Researcher: The site on this bacterial NIF system FeS cluster assembly NifU N-terminal domain-containing protein is a helical surface mixing oily and charged side chains. How does a minibinder cover the oily ones without stranding the charges away from water?

The target sequence is: MTDKFDAFVEKLQEQIFDETREAFGEDGFQRWRNPLFRGPLADADAHASVTGDCGDTMEMFLKFENNRVCKAAYVTDGCGSSTVCGSFAAEMAHGKNPDELTDITGDAILAKLGRFPEEDRHCAFLAAGALQEALSRYMARSVKRD

The starting binder is: RLEEFEEVIEDAQERGKLSADEAEELFELIDEFFEDYDGDDEESIAARRRFVDRFDEIAYLLRHR

Backbone model:
Amino acid sequence: MTDKFDAFVEKLQEQIFDETREAFGEDGFQRWRNPLFRGPLADADAHASVTGDCGDTMEMFLKFENNRVCKAAYVTDGCGSSTVCGSFAAEMAHGKNPDELTDITGDAILAKLGRFPEEDRHCAFLAAGALQEALSRYMARSVKRD
Amino acid sequence: RLEEFEEVIEDAQERGKLSADEAEELFELIDEFFEDYDGDDEESIAARRRFVDRFDEIAYLLRHR
């Protein structure tokens, strides 16, 4: 009975996987399937949320140790492209000090991804924007603490 | 649950991530399944559980497609 449903869904799943692998490449596809660094991060030193023109929201969480990111995480309500971009941004942030973090731009995220759909490039800038805002809040807090 | 499945299909279709033919096929398969397994016997209950689990898997992919 469920053989017809299972067969259809299996075919659809394979189609989605093939398309996603073609769009993002193998590394991006694996990240899309298993998003690393998904938050939230309750012990973050700084957190920011940015909403893009498309209506998608990206949250970035940063925790610092010795003025370097020891944990980074993201939360997004966007599509798979937003998830991939948020995951890569959080990954790129690990081990970075504030000066190095300013280099994590939308273009830097896209360069790291390599293959990425043209119509979804704004997701990289959304992730970078959230990361840069979280960094700004960390730097503001560090001035107050000191 | 049926309303949730229909919403996932309609959303994916509106986003251009599911063709009209694919959506129609899913609706037909859902209707056919629930016509066959609407009872309270163990077989129908188990079948409905498996169906929901399987649909949730594809729904996740459709939401993120």

Modeller: All structures and binding outcomes here are computed estimates, and none has been measured. Initially, the binder's second helix lies against target K4, F5 and F8, while its third runs from target F5 past L12 and I16 to W32. Each variant mutates the working design, meaning the best binder so far.

Researcher: L29A+L61A: keep or toss, binding-wise?

Modeller: Either; predicted binding is about the same, so the working design stays. In helix 2, A29 retains target F5 but gives up K4 and F8. In helix 3, A61 retains target I16 but loses Q13, F17 and W32. A new hydrogen bond from binder Y60 to the target's W32 backbone may partly compensate.

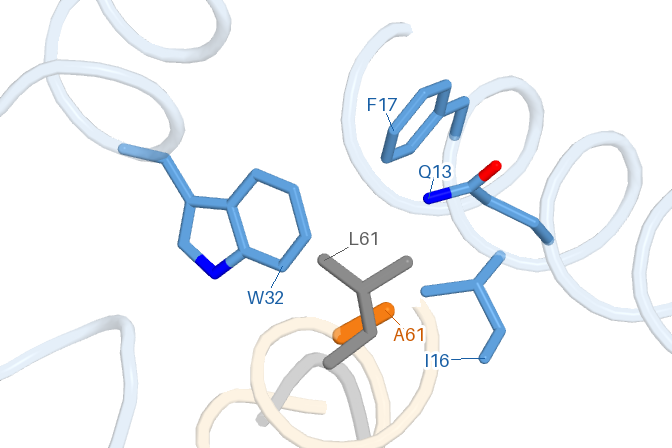
L61A is shown with the old side chain gray, the new one orange, and target Q13, I16, F17 and W32 blue. Each close-up shows one of several predicted models, with close polar atoms joined by dashes; only those that persist from model to model count as bonds in the text.

Researcher: With R54H+F55Y, is binding tightened or loosened?

Modeller: Loosened, by the look of the prediction. Both original helix 3 residues touch target F5, and R54 forms a salt bridge with target D6. The variant cannot be placed reliably. Losing the charge or burying a hydroxyl could each be responsible.

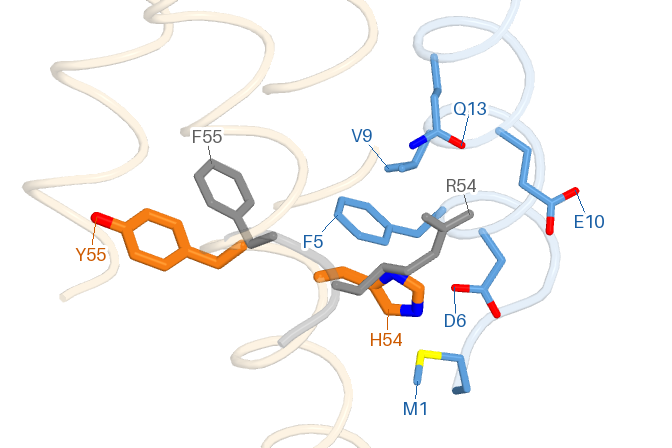
R54H+F55Y is shown near target F5, D6 and V9.

Researcher: How would E25Q change the binder's engagement with the target?

Modeller: It leaves modelled engagement essentially unchanged and is not adopted. Either side chain rests against target F8 from helix 2, suggesting that this contact needs no charge.

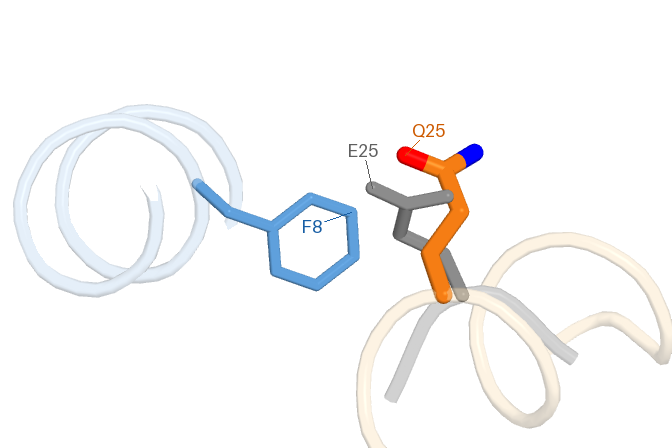
E25Q is shown beside target F8.

Researcher: L61I+R65H: keep or toss?

Modeller: Toss; predicted binding worsens. Binder L61 sits among target Q13, I16, F17 and W32, while the terminal R65 touches target I16 and pairs with E19. No trustworthy arrangement emerges for the variant. Shorter, mostly neutral histidine may forfeit the salt bridge, but isoleucine's branching could also interfere.

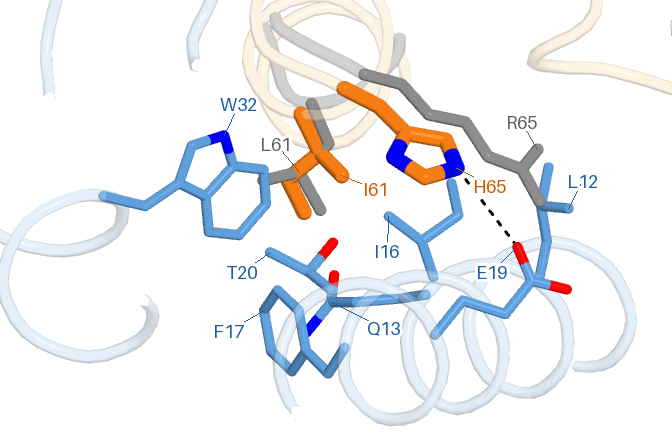
L61I+R65H is shown with target Q13, I16, F17, E19 and W32.

Researcher: Does L29I tighten or loosen binding?

Modeller: Seemingly neither in the prediction, so leucine stays. Isoleucine reaches the same target residues, K4, F5 and F8, as suits a hydrophobic side chain of equal size.

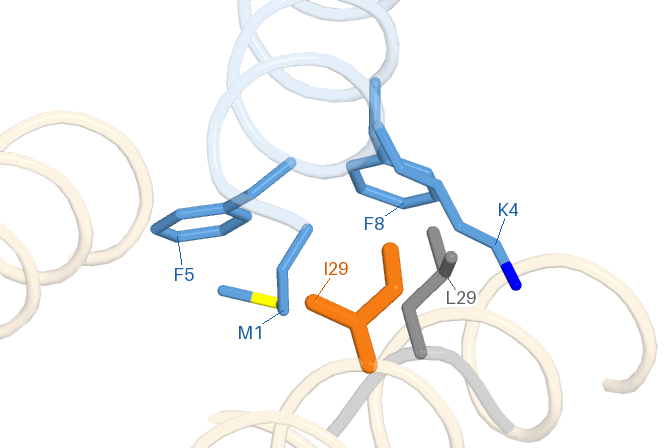
L29I is shown with target K4, F5 and F8.

Researcher: How would Y60Q change engagement?

Modeller: Computed engagement is much the same, and tyrosine stays. Neither residue at this helix 3 position touches the target consistently. Hydrogen bonds appear elsewhere, including from binder E22 to target Q15, without evident benefit.

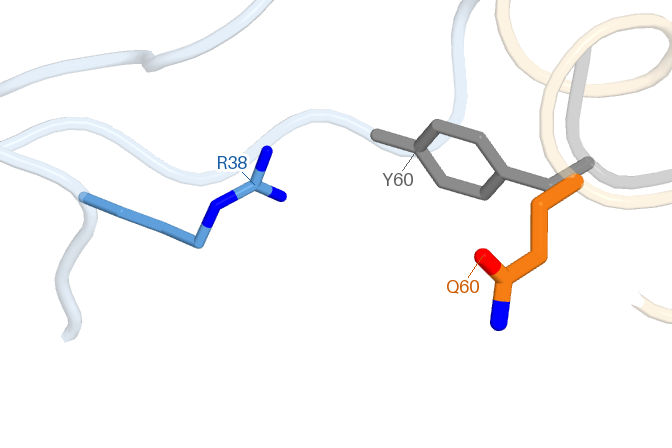
Y60Q is shown near target R38.

Researcher: Keep or toss L18K?

Modeller: Toss; predicted binding worsens sharply. This loop leucine lies against target L12. The variant's placement is uncertain, but putting lysine's charge against an oily surface is plausibly costly.

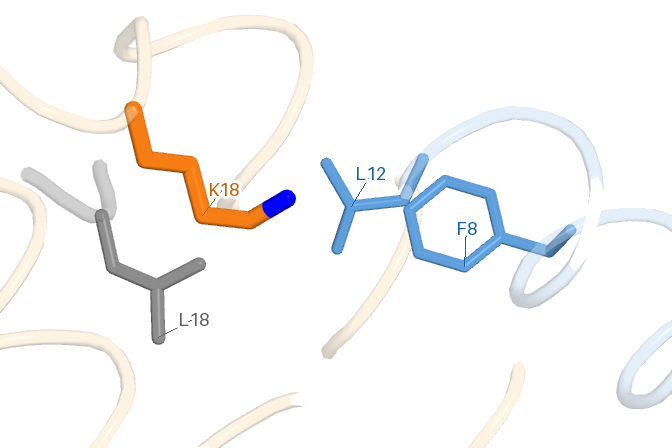
L18K is shown with target F8 and L12.

Researcher: With I58M, is binding tightened or loosened?

Modeller: Tightened, the prediction says, and this becomes the working design. In helix 3, methionine keeps target V9 and L12 and trades Q13 for F8. Binder L26 also gains target F5, and binder L62 gains target L12, though some other contacts lapse. A flexible, unbranched chain may let the hydrophobic faces settle together better.

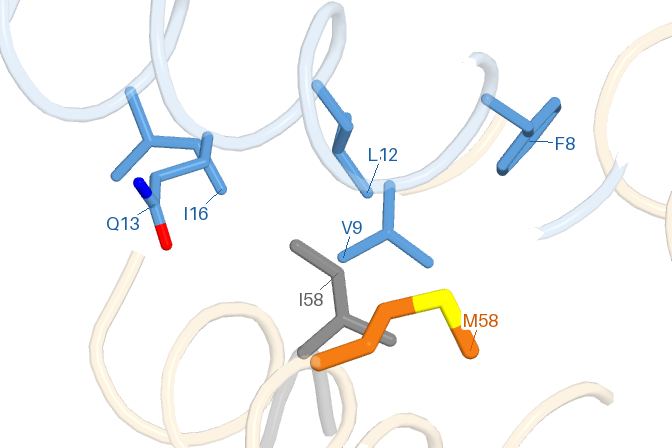
I58M is shown among target F8, V9, L12 and Q13.

Researcher: What would R54Y+H64Y do to engagement?

Modeller: It greatly weakens predicted engagement and is dropped. Binder R54 normally bridges to target D6, while H64, at the end of helix 3, contacts target W32. Tyrosine cannot replace that salt bridge, but with paired mutations and no dependable structure, this variant alone cannot assign blame.

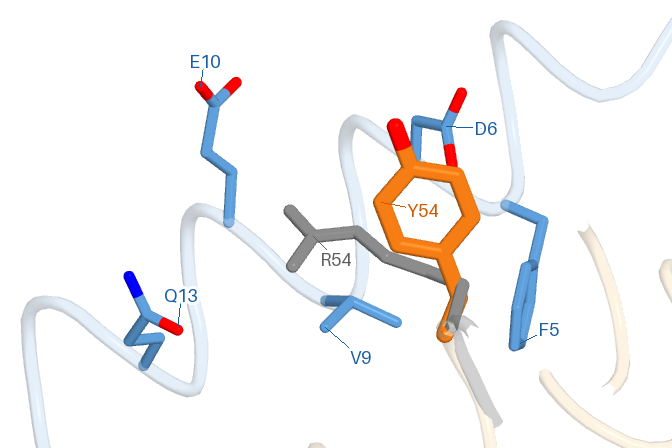
R54Y is shown near target F5, D6 and V9, with the variant laid onto the earlier design's pose.

Researcher: L29W: keep or toss?

Modeller: Toss; binding is expected to be far worse. Leucine fits against target K4, F5 and F8, whereas the tryptophan variant has no convincing placement. Since isoleucine is tolerated, as is alanine alongside L61A, excess bulk is the likely problem.

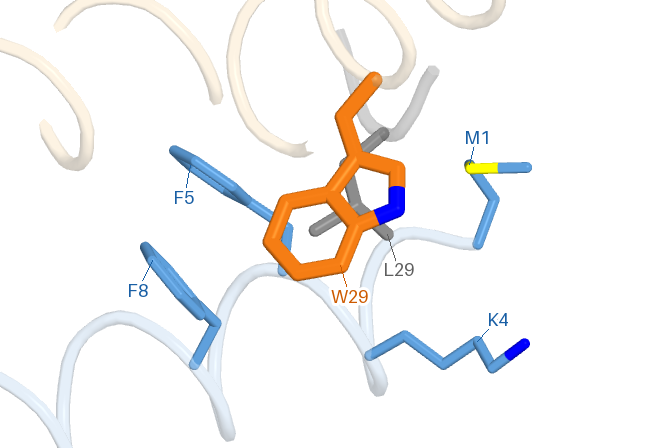
L29W is shown beside target K4, F5 and F8.

Researcher: Is binding tighter or looser with L26M?

Modeller: Looser, as modelled, so leucine stays. From helix 2 it spans target F5 and F8, while methionine holds only F8. Binder M58 also loses target F8, and binder L62 loses target L12. Leucine's branched shape may support the surrounding packing.

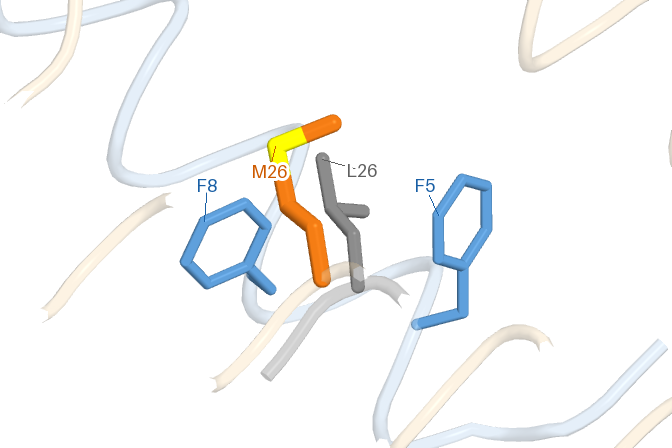
L26M is shown with target F5 and F8.

Researcher: How would H64Y alone change engagement?

Modeller: It strengthens predicted engagement and joins the working design. Tyrosine keeps target W32, hydrogen-bonds to its backbone, and spreads onto C79, G80 and T83. A backbone hydrogen bond with target G80 also returns. The larger ring seems to cover this patch better, which points to R54Y as the liability in the earlier pair.

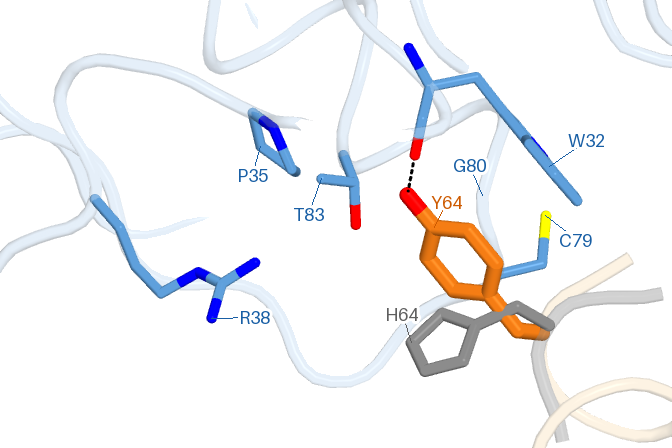
H64Y is shown with target W32, C79, G80 and T83.

Researcher: F55G: keep or toss, binding-wise?

Modeller: Toss; computed binding falls steeply. Binder F55 meets target F5, while glycine makes no lasting contact and may destabilize helix 3. The binder's own F5 now touches target F5, apparently without making up the loss.

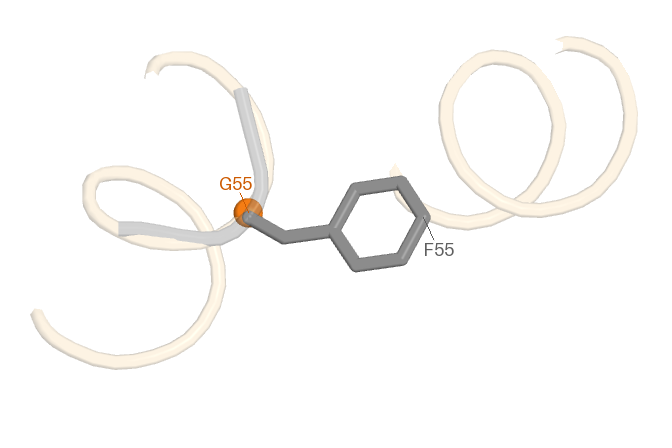
F55G is shown with the old binder laid onto the new pose and no target residue close enough to draw.

Researcher: With L62I+Y64M, is binding tightened or loosened?

Modeller: Tightened, going by the prediction, and both enter the working design. In helix 3, I62 still touches target L12. Binder M64 retains target W32, G80 and T83 and the backbone bond with G80, but releases C79. The contacts do not explain the gain, and neither mutation can be credited alone.

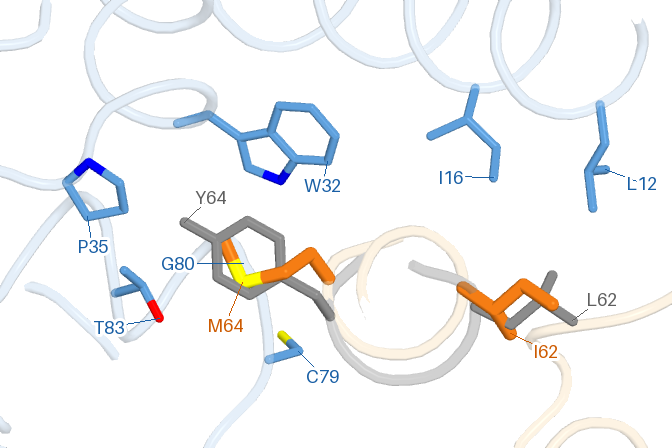
L62I+Y64M is shown with target L12, W32, G80 and T83.

Researcher: How would D36N+R65Q affect engagement?

Modeller: It weakens modelled engagement severely and is discarded. In helix 2, D36 only grazes target T2, and asparagine has no steady partner. Binder Q65 keeps target I16 but replaces the E19 salt bridge with a hydrogen bond. The bridge from binder E32 to target K4 also disappears. Lost charge pairing is a plausible cause, though either mutation could contribute.

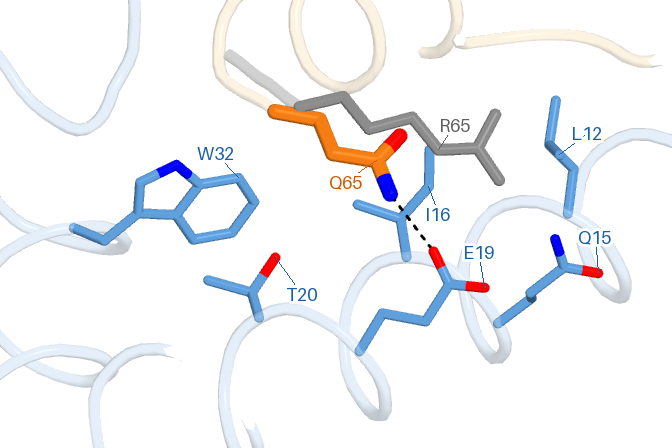
R65Q is shown near target I16 and E19.

Researcher: Keep or toss M64L?

Modeller: Toss; predicted binding is much worse. Leucine preserves the contacts and backbone bonds with target W32 and G80 but misses T83. Tyrosine and methionine both touch T83, whereas histidine does not, so reach may matter here.

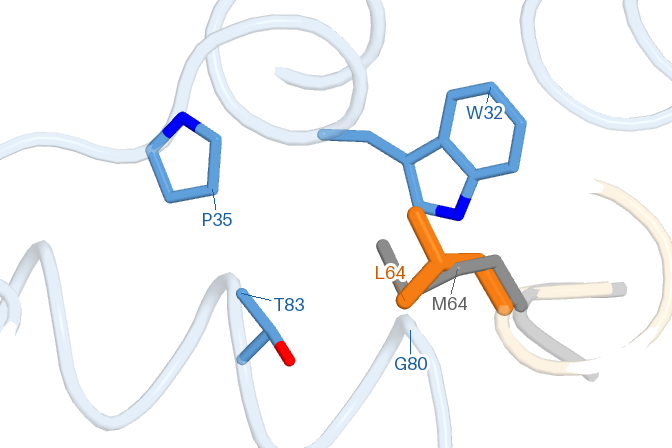
M64L is shown with target W32, G80 and T83.

Researcher: Which design comes out best overall?

Modeller: The one carrying I58M+L62I+H64M relative to the start. It is predicted to bind far better than the starting binder, with a confidently modelled interface.

Its sequence is: RLEEFEEVIEDAQERGKLSADEAEELFELIDEFFEDYDGDDEESIAARRRFVDRFDEMAYLIRMR

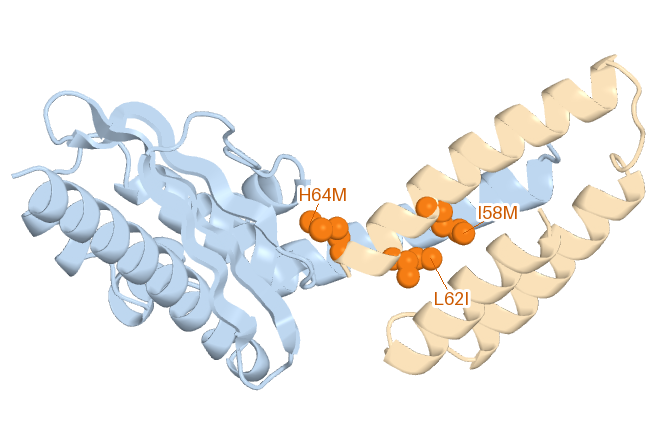
The final complex is shown with the target pale blue, the binder pale orange, and side chains that differ from the start as orange spheres.

Researcher: What does this target want from a binder?

Modeller: The predictions favor well-fitted hydrophobic cover over target F5, F8, V9 and L12, supplied by binder L26, F55, M58 and I62. At binder position 64, they favor a side chain such as methionine or tyrosine that reaches from target W32 to T83. They also appear to favor binder R54 and R65 opposite target D6 and E19, although that evidence comes from paired mutations. Binder positions 25 and 60 tolerate glutamine.

They argue against lysine at binder position 18, tryptophan's bulk at 29 and glycine at 55. Hydrophobic character alone seems insufficient: leucine is preferred to methionine at 26, and methionine to leucine at 64, so each side chain's shape should match its own patch of the target.